The target was profilin from Protofrankia.

Target sequence: MGGIQAGRRLTPHPIGHNGGTWAASAGFPLREGEGLRIVRLFNDPSGVFTSSVTVDGTTYAGIKGDSQSIYGKKGSSGVILAKTAQTVLVGVYDEGQQPGTAALVVENLAECLREQAY

Starting antibody Fv, numbered sequentially along each chain: VH: EVQLVQSGGDLVQPGGSLRLSCAVSGFTISNIRMTWVRQAPGRGLEWVSLITASGRTYYADSVKGRFTISRDNSKNTLYLQMNSLRVEDTAVYYCARIYRDELTWPYLDYWGQGTLVTVSS VL: DIQMTQSPSALSASVGDRVTITCQASQDILKALNWYQQKPGKAPKLLIYDATSLQTGVPSRFSGGGSGTDFTFTISSLQPEDIATYYCHQSLSFIETFGQGTKVELK

A model of the two together, with the target as the first chain:
């Protein structure tokens, strides 16, 4: 995925709307049921403020959400979810990365996929 | 062959309104990002607005609330509606295509010829 | 907003000279940095995208470098037709921004 440098986690990973990982995100460590729960957040985005986003067992408090993007935060770490026609992109960042830059990486790739109907 | 043909530039008084058009041939605008960039006389380029493939719109602070970017997919035409015009909006306005694949960051590969908007009492 | 600071604002050089223009971003923009050439009365023309990639049809004397916050644009041997104003542009943010421009003139 474009824009990934230095050995910190910011590799957006597409998952399908069935909750499964695409081949391009092989090895992305979702636990059982997490992918589908992520996708289902987009059925009621405002619910993120009363629930959470869980990726690889780590739970992030929802801070922002609409029909196309959902954001969660845990201390200096966070998660950005961006929905496209065929995927949800999942980006996780940690304290070595700027949250604003991470958000723009995920959102820009999501827009690229939307341009191609993915 | 790609062409972005602009029209709608004029002389208007402060407080007036004007709609700029950018008629596109050679690609379909419904599925891509399009942008407006302006250049005041003797000044540099200033980004104004963009519309994404999904229809999200973004605006420079200097025009937010006064300008509206839109498109008509049946006419393959991009618009900029400019309301409450001010003298500092005087500029040549360019439309441009924003292009990106998943391996690169976005860039402005095709530009219109520019149209002059003059806001003067 | 991401601010782009371009240096110098103007320069004079002779044909054959090496010309270097710099651009600094107020935050990390990775490689989301483009360079445009504009001649008087004309629309800007893309030269370099993705910080270092040369657009098709652009002469090889033009090059770009850098990533993160510090970027350079170089003309290895200035030609008379390179007299123009050059702009850097960040496209990481959907609120895009340009540097103020560098006017390149012949001595």

All structures and effects described here came from computation, and none was measured experimentally.

## Mutant 1: light 30 and 94

Isoleucine in place of light Leu30, with tyrosine in place of light Phe94, was computed to be strongly unfavorable against the starting design, which remained the reference. Leu30, in CDR-L1, had rested against profilin's Thr101, and Phe94, in CDR-L3, against its helical Glu107, Asn108 and Glu111. The mutant gave no reliable complex, so why such conservative edits cost so much was unclear.

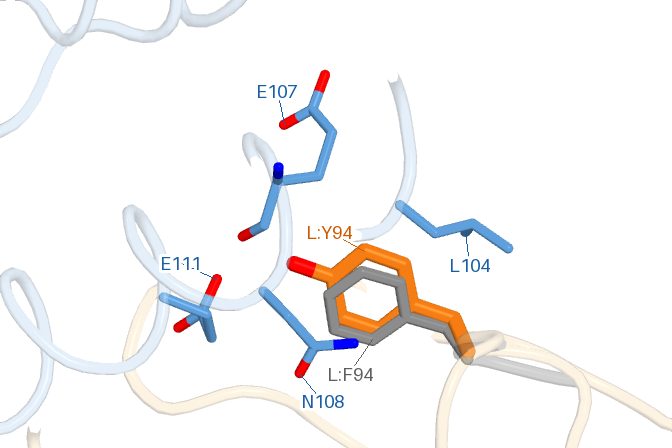
Tyrosine in place of light Phe94, overlaid on the reference pose near profilin's Leu104, Glu107, Asn108 and Glu111, with the old side chain gray, the new orange and target residues blue. These views use one predicted model apiece and draw its polar contacts as dashes; the discussion ignores those that don't recur across predictions.

## Mutant 2: heavy 33 and 53

Asparagine in place of heavy Arg33 and serine in place of heavy Ala53 were together computed to be very unfavorable, and were dropped. Arg33, in CDR-H1, had hydrogen-bonded to profilin's Asn108 and formed a salt bridge with Glu115. Ala53, in CDR-H2, had touched Glu115 and bonded to Glu111 through its backbone. No dependable pose emerged, perhaps because asparagine lacks arginine's reach and charge.

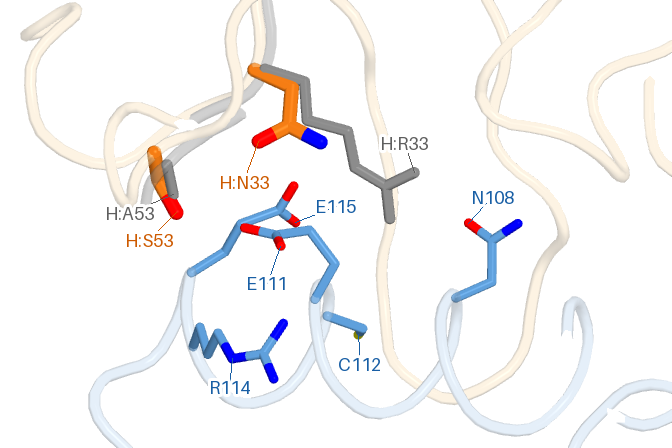
The heavy 33 and 53 edits, overlaid on the reference pose near profilin's Asn108, Glu111 and Glu115.

## Mutant 3: heavy 52 and light 28

Computation found isoleucine in place of heavy Thr52, with serine in place of light Asp28, highly unfavorable, leaving the reference unchanged. Thr52 had lain against profilin's Glu111, and Asp28 had made a backbone hydrogen bond to Thr101. The mutant could not be placed confidently; a wholly nonpolar side chain may have been a poor neighbor for the glutamate.

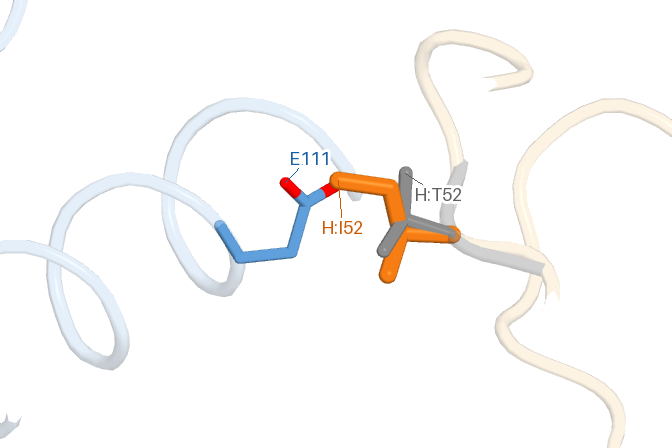
Isoleucine in place of heavy Thr52, overlaid on the reference pose beside profilin's Glu111.

## Mutant 4: light 91 and 92

Methionine in place of light Ser91 and proline in place of light Leu92 were computed to be strongly unfavorable and were not kept. Ser91 had only grazed profilin's Asn108, whereas Leu92 had bonded to it through the backbone and leaned on Leu104. Proline's constrained backbone or methionine's bulk might have distorted CDR-L3, though the pose was too uncertain to tell.

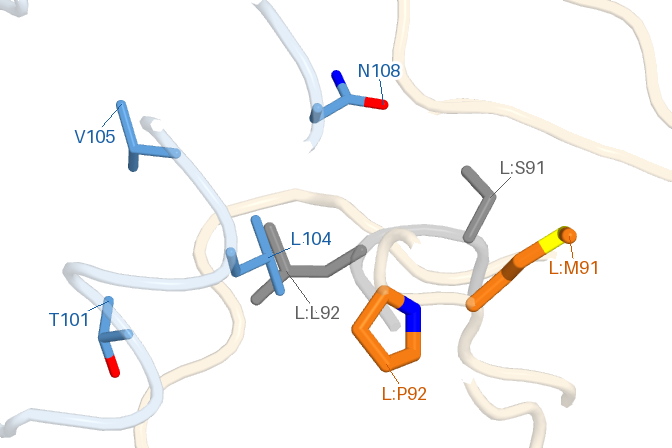
The light 91 and 92 edits near profilin's Leu104, Val105 and Asn108.

## Mutant 5: heavy 53 and light 30

Glycine in place of heavy Ala53, with aspartate in place of light Leu30, was computed to be favorable, and this mutant became the reference. The backbone hydrogen bond from heavy 53 moved from profilin's Glu111 to Glu115. Light 30 gave up its packing on Thr101 and brought a negative charge just within reach of the target's loop residue Arg9.

Nearby, heavy Thr52 gained a hydrogen bond to Glu111, and heavy Arg33 added packing on Glu115 and a bond to the Asn108 backbone. Heavy Arg56 lost its salt bridges to profilin's Asp66 and Glu107. Removing alanine's methyl may have let CDR-H2 settle differently on the helix, but neither edit was tested alone.

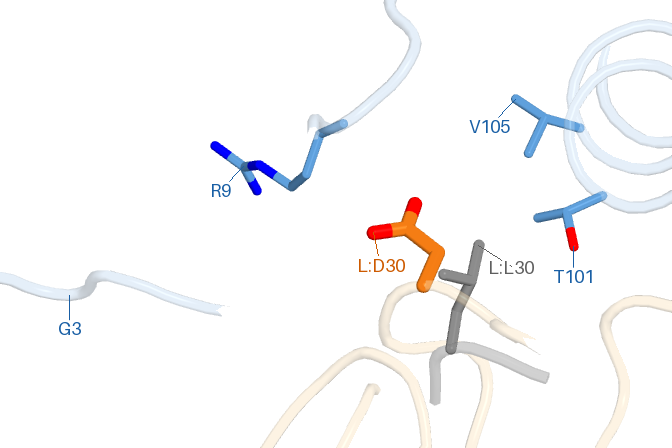
Aspartate in place of light Leu30 near profilin's Arg9, Thr101 and Val105.

## Mutant 6: heavy 54 and 102

Threonine in place of heavy Ser54 and aspartate in place of heavy Glu102 were computed to be favorable, and both were carried into a new reference. Ser54 had bonded to profilin's Glu111 through both backbone and side chain. Threonine kept the side-chain bond and packed against Glu111, Arg114 and Glu115, plausibly helped by its extra methyl.

In CDR-H3, Glu102 had merely brushed the target's Leu109 and Cys112, and the shorter aspartate made no lasting contact. Heavy Trp105 gained packing on Leu109, while light Leu92 lost contact with Thr101. The contacts pointed toward threonine as the useful edit, without isolating it.

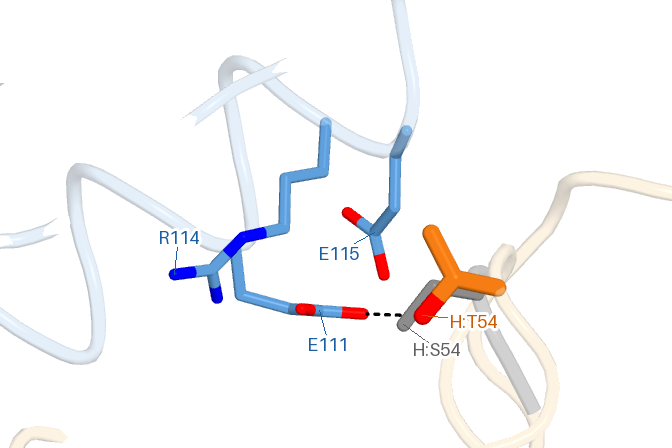
Threonine in place of heavy Ser54 beside profilin's Glu111, Arg114 and Glu115.

## Mutant 7: heavy 33 and light 27

Pairing asparagine in place of heavy Arg33 with histidine in place of light Gln27 was computed to be very unfavorable, so the reference stood. Gln27 had hydrogen-bonded to profilin's Thr101, and Arg33 had engaged Asn108 and Glu115. As in mutant 2, no credible complex formed, strengthening the suspicion that the arginine mattered.

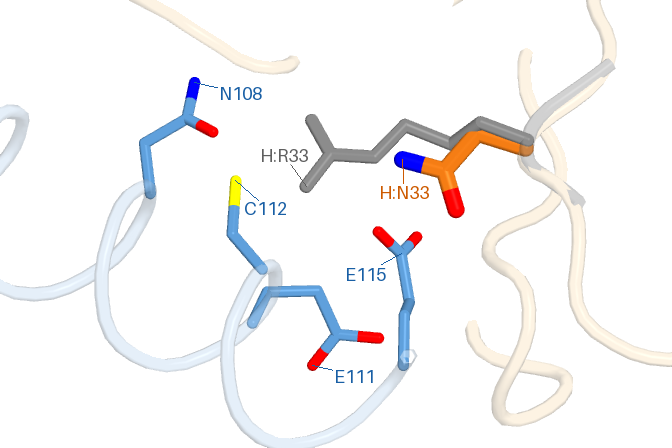
Asparagine in place of heavy Arg33, overlaid on the reference pose near profilin's Asn108 and Glu115.

## Mutant 8: heavy 52 and 105

Histidine in place of heavy Thr52, alongside glutamine in place of heavy Trp105, was computed to be highly unfavorable and was discarded. Thr52 had bonded to profilin's Glu111, while Trp105 had covered Val105, Asn108 and Leu109. The resulting pose was unreliable. Glutamine probably could not replace a broad aromatic ring on this largely hydrophobic patch, and histidine may have crowded CDR-H2.

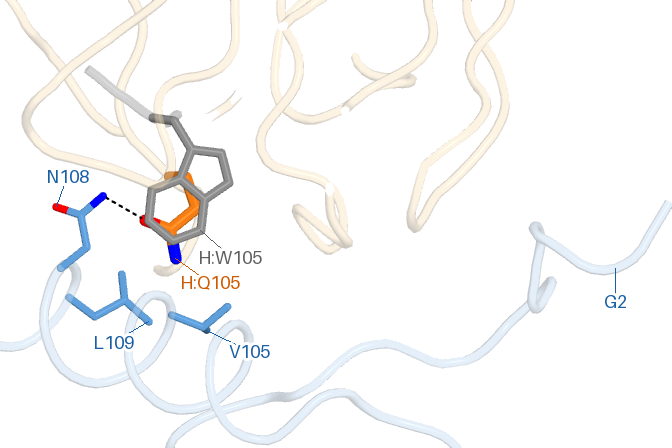
Glutamine in place of heavy Trp105 near profilin's Val105, Asn108 and Leu109.

## Mutant 9: heavy 102 and light 94

With glutamate in place of heavy Asp102 and serine in place of light Phe94, the computed effect was strongly unfavorable, and neither edit was retained. Asp102 had no stable partner, whereas Phe94 had lain across profilin's Glu107, Asn108 and Glu111. Earlier references had tolerated Glu102, making the missing phenyl ring the likelier reason that no convincing pose appeared.

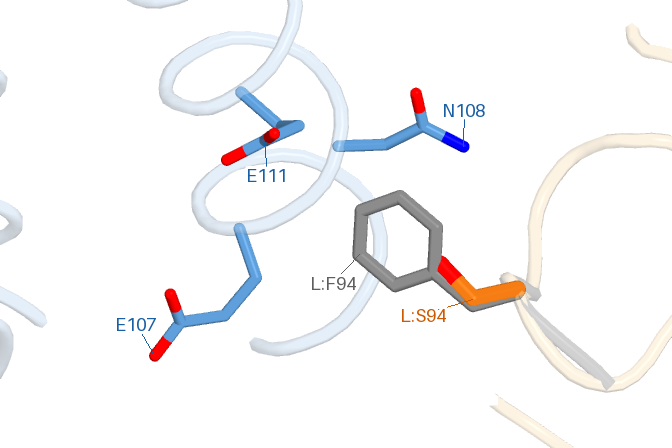
Serine in place of light Phe94, overlaid on the reference pose near profilin's Glu107, Asn108 and Glu111.

## Mutant 10: light 92 and 93

Valine in place of light Leu92 and asparagine in place of light Ser93 were computed to be very unfavorable, and the reference was kept. Both original residues had touched profilin's Leu104, with Leu92 also reaching Val105 and bonding to Asn108. The mutant's placement was uncertain; shorter, branched valine may have covered these nonpolar residues less well.

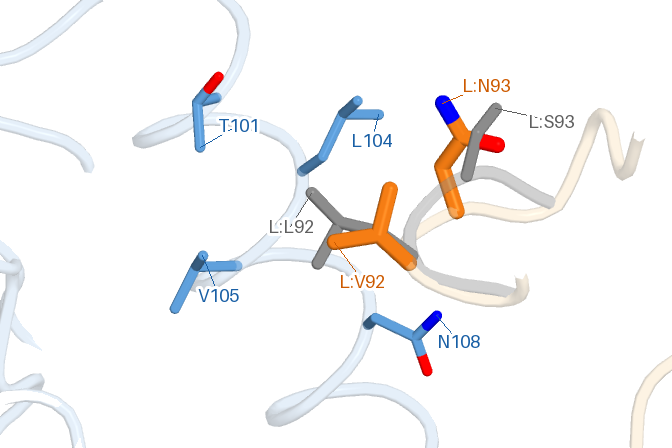
The light 92 and 93 edits, overlaid on the reference pose near profilin's Leu104, Val105 and Asn108.

## Mutant 11: light 30 and 93

Serine in place of light Asp30, combined with glutamate in place of light Ser93, was computed to be highly unfavorable and was set aside. In the reference, Asp30 now formed a salt bridge with profilin's Arg9. The edits removed that charge and added one beside the target's hydrophobic Leu104, and either could account for the lack of a trustworthy pose.

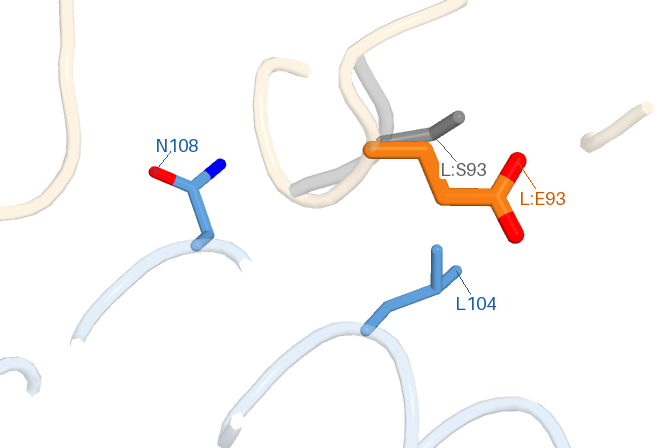
Glutamate in place of light Ser93, overlaid on the reference pose near profilin's Leu104 and Asn108.

## Mutant 12: heavy 33 and light 28

The reference stayed after glutamine in place of heavy Arg33 and threonine in place of light Asp28 were computed to be strongly unfavorable. Arg33 had paired with profilin's Glu115, and Asp28 with Arg9, while the Asp28 backbone had bonded to Gln98 and Thr101. Neutral side chains cannot make these salt bridges, which may explain why no clear binding mode was predicted.

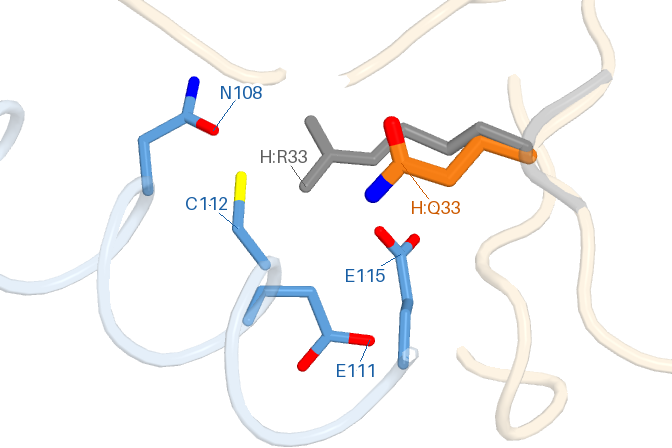
Glutamine in place of heavy Arg33, overlaid on the reference pose near profilin's Asn108 and Glu115.

## Mutant 13: light 30 and 93

Leucine in place of light Asp30, with phenylalanine in place of light Ser93, was computed to be very unfavorable and was not adopted. No reliable complex was obtained. Leucine could not pair with profilin's Arg9, but the starting design had accommodated it, suggesting that phenylalanine might have been too bulky where serine had met the target's Leu104.

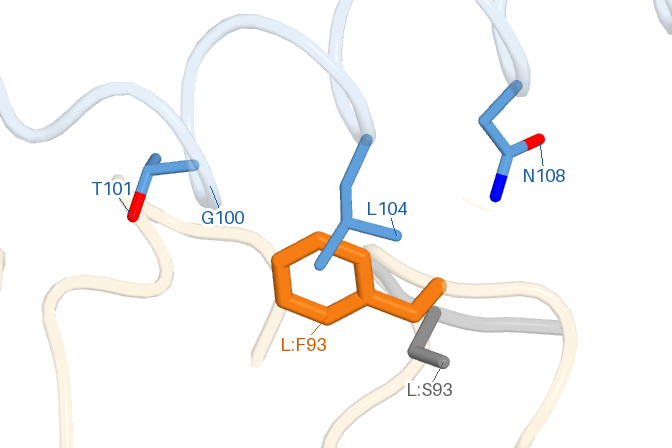
Phenylalanine in place of light Ser93, overlaid on the reference pose near profilin's Thr101, Leu104 and Asn108.

## Mutant 14: heavy 52 and light 28

Tryptophan in place of both heavy Thr52 and light Asp28 was computed to be highly unfavorable, leaving the reference intact. These small residues had made polar contacts with profilin's Glu111 and Arg9, respectively. Large indole rings probably disrupted such close pairings, although the uncertain pose could not confirm it.

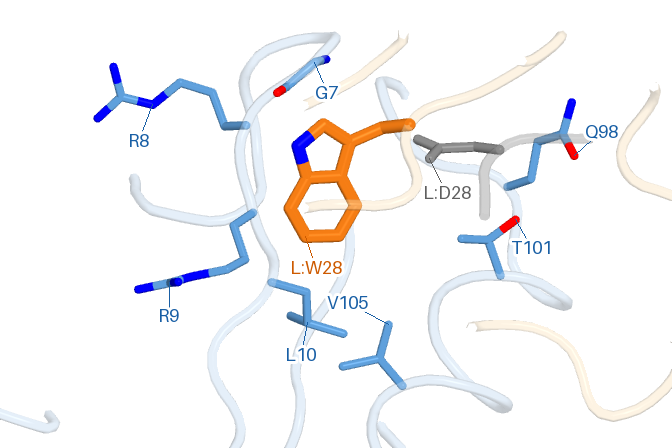
Tryptophan in place of light Asp28 near profilin's Arg9, Gln98 and Thr101.

## The resulting design

The best design was mutant 6, carrying heavy Gly53, Thr54 and Asp102 and light Asp30. It was computed to be much more favorable than the start, with a moderately confident interface.

Its sequence: VH: EVQLVQSGGDLVQPGGSLRLSCAVSGFTISNIRMTWVRQAPGRGLEWVSLITGTGRTYYADSVKGRFTISRDNSKNTLYLQMNSLRVEDTAVYYCARIYRDDLTWPYLDYWGQGTLVTVSS VL: DIQMTQSPSALSASVGDRVTITCQASQDIDKALNWYQQKPGKAPKLLIYDATSLQTGVPSRFSGGGSGTDFTFTISSLQPEDIATYYCHQSLSFIETFGQGTKVELK

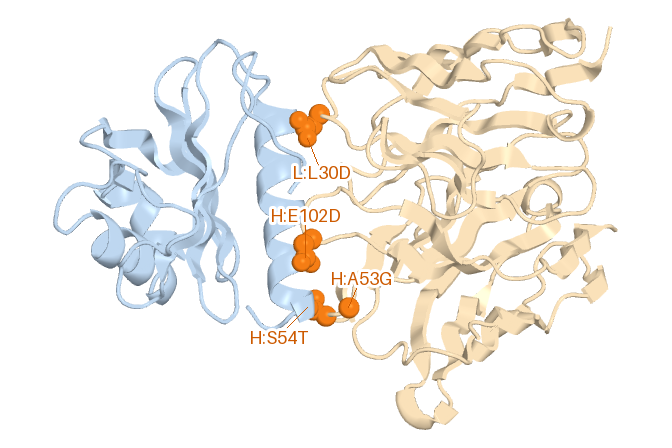
The whole final complex, with profilin pale blue, the antibody pale orange and side chains that differ from the start as orange spheres.

## What this profilin wanted

The predictions favored gripping the target's helical face from Thr101 to Glu115. At the acidic end, they preferred arginine at heavy 33 for Glu115 and Asn108, small hydroxyl-bearing residues at heavy 52 and 54 for Glu111, and glycine between them. In the middle, heavy Trp105 and light Leu92 covered the patch of profilin's Leu104, Val105 and Leu109, light Phe94 lay beside Asn108, and the light 91 and 92 backbones bonded to that asparagine. At the other end, aspartates at light 28 and 30 complemented the target's Arg9, while light Gln27 bonded to Thr101.

The predictions argued against neutralizing heavy 33 or the CDR-L1 aspartates, enlarging heavy 52 or light 93, and replacing heavy Trp105, light Leu92 or light Phe94, even conservatively at the light-chain sites. Because every mutant paired two edits, these preferences remained inferences about individual positions.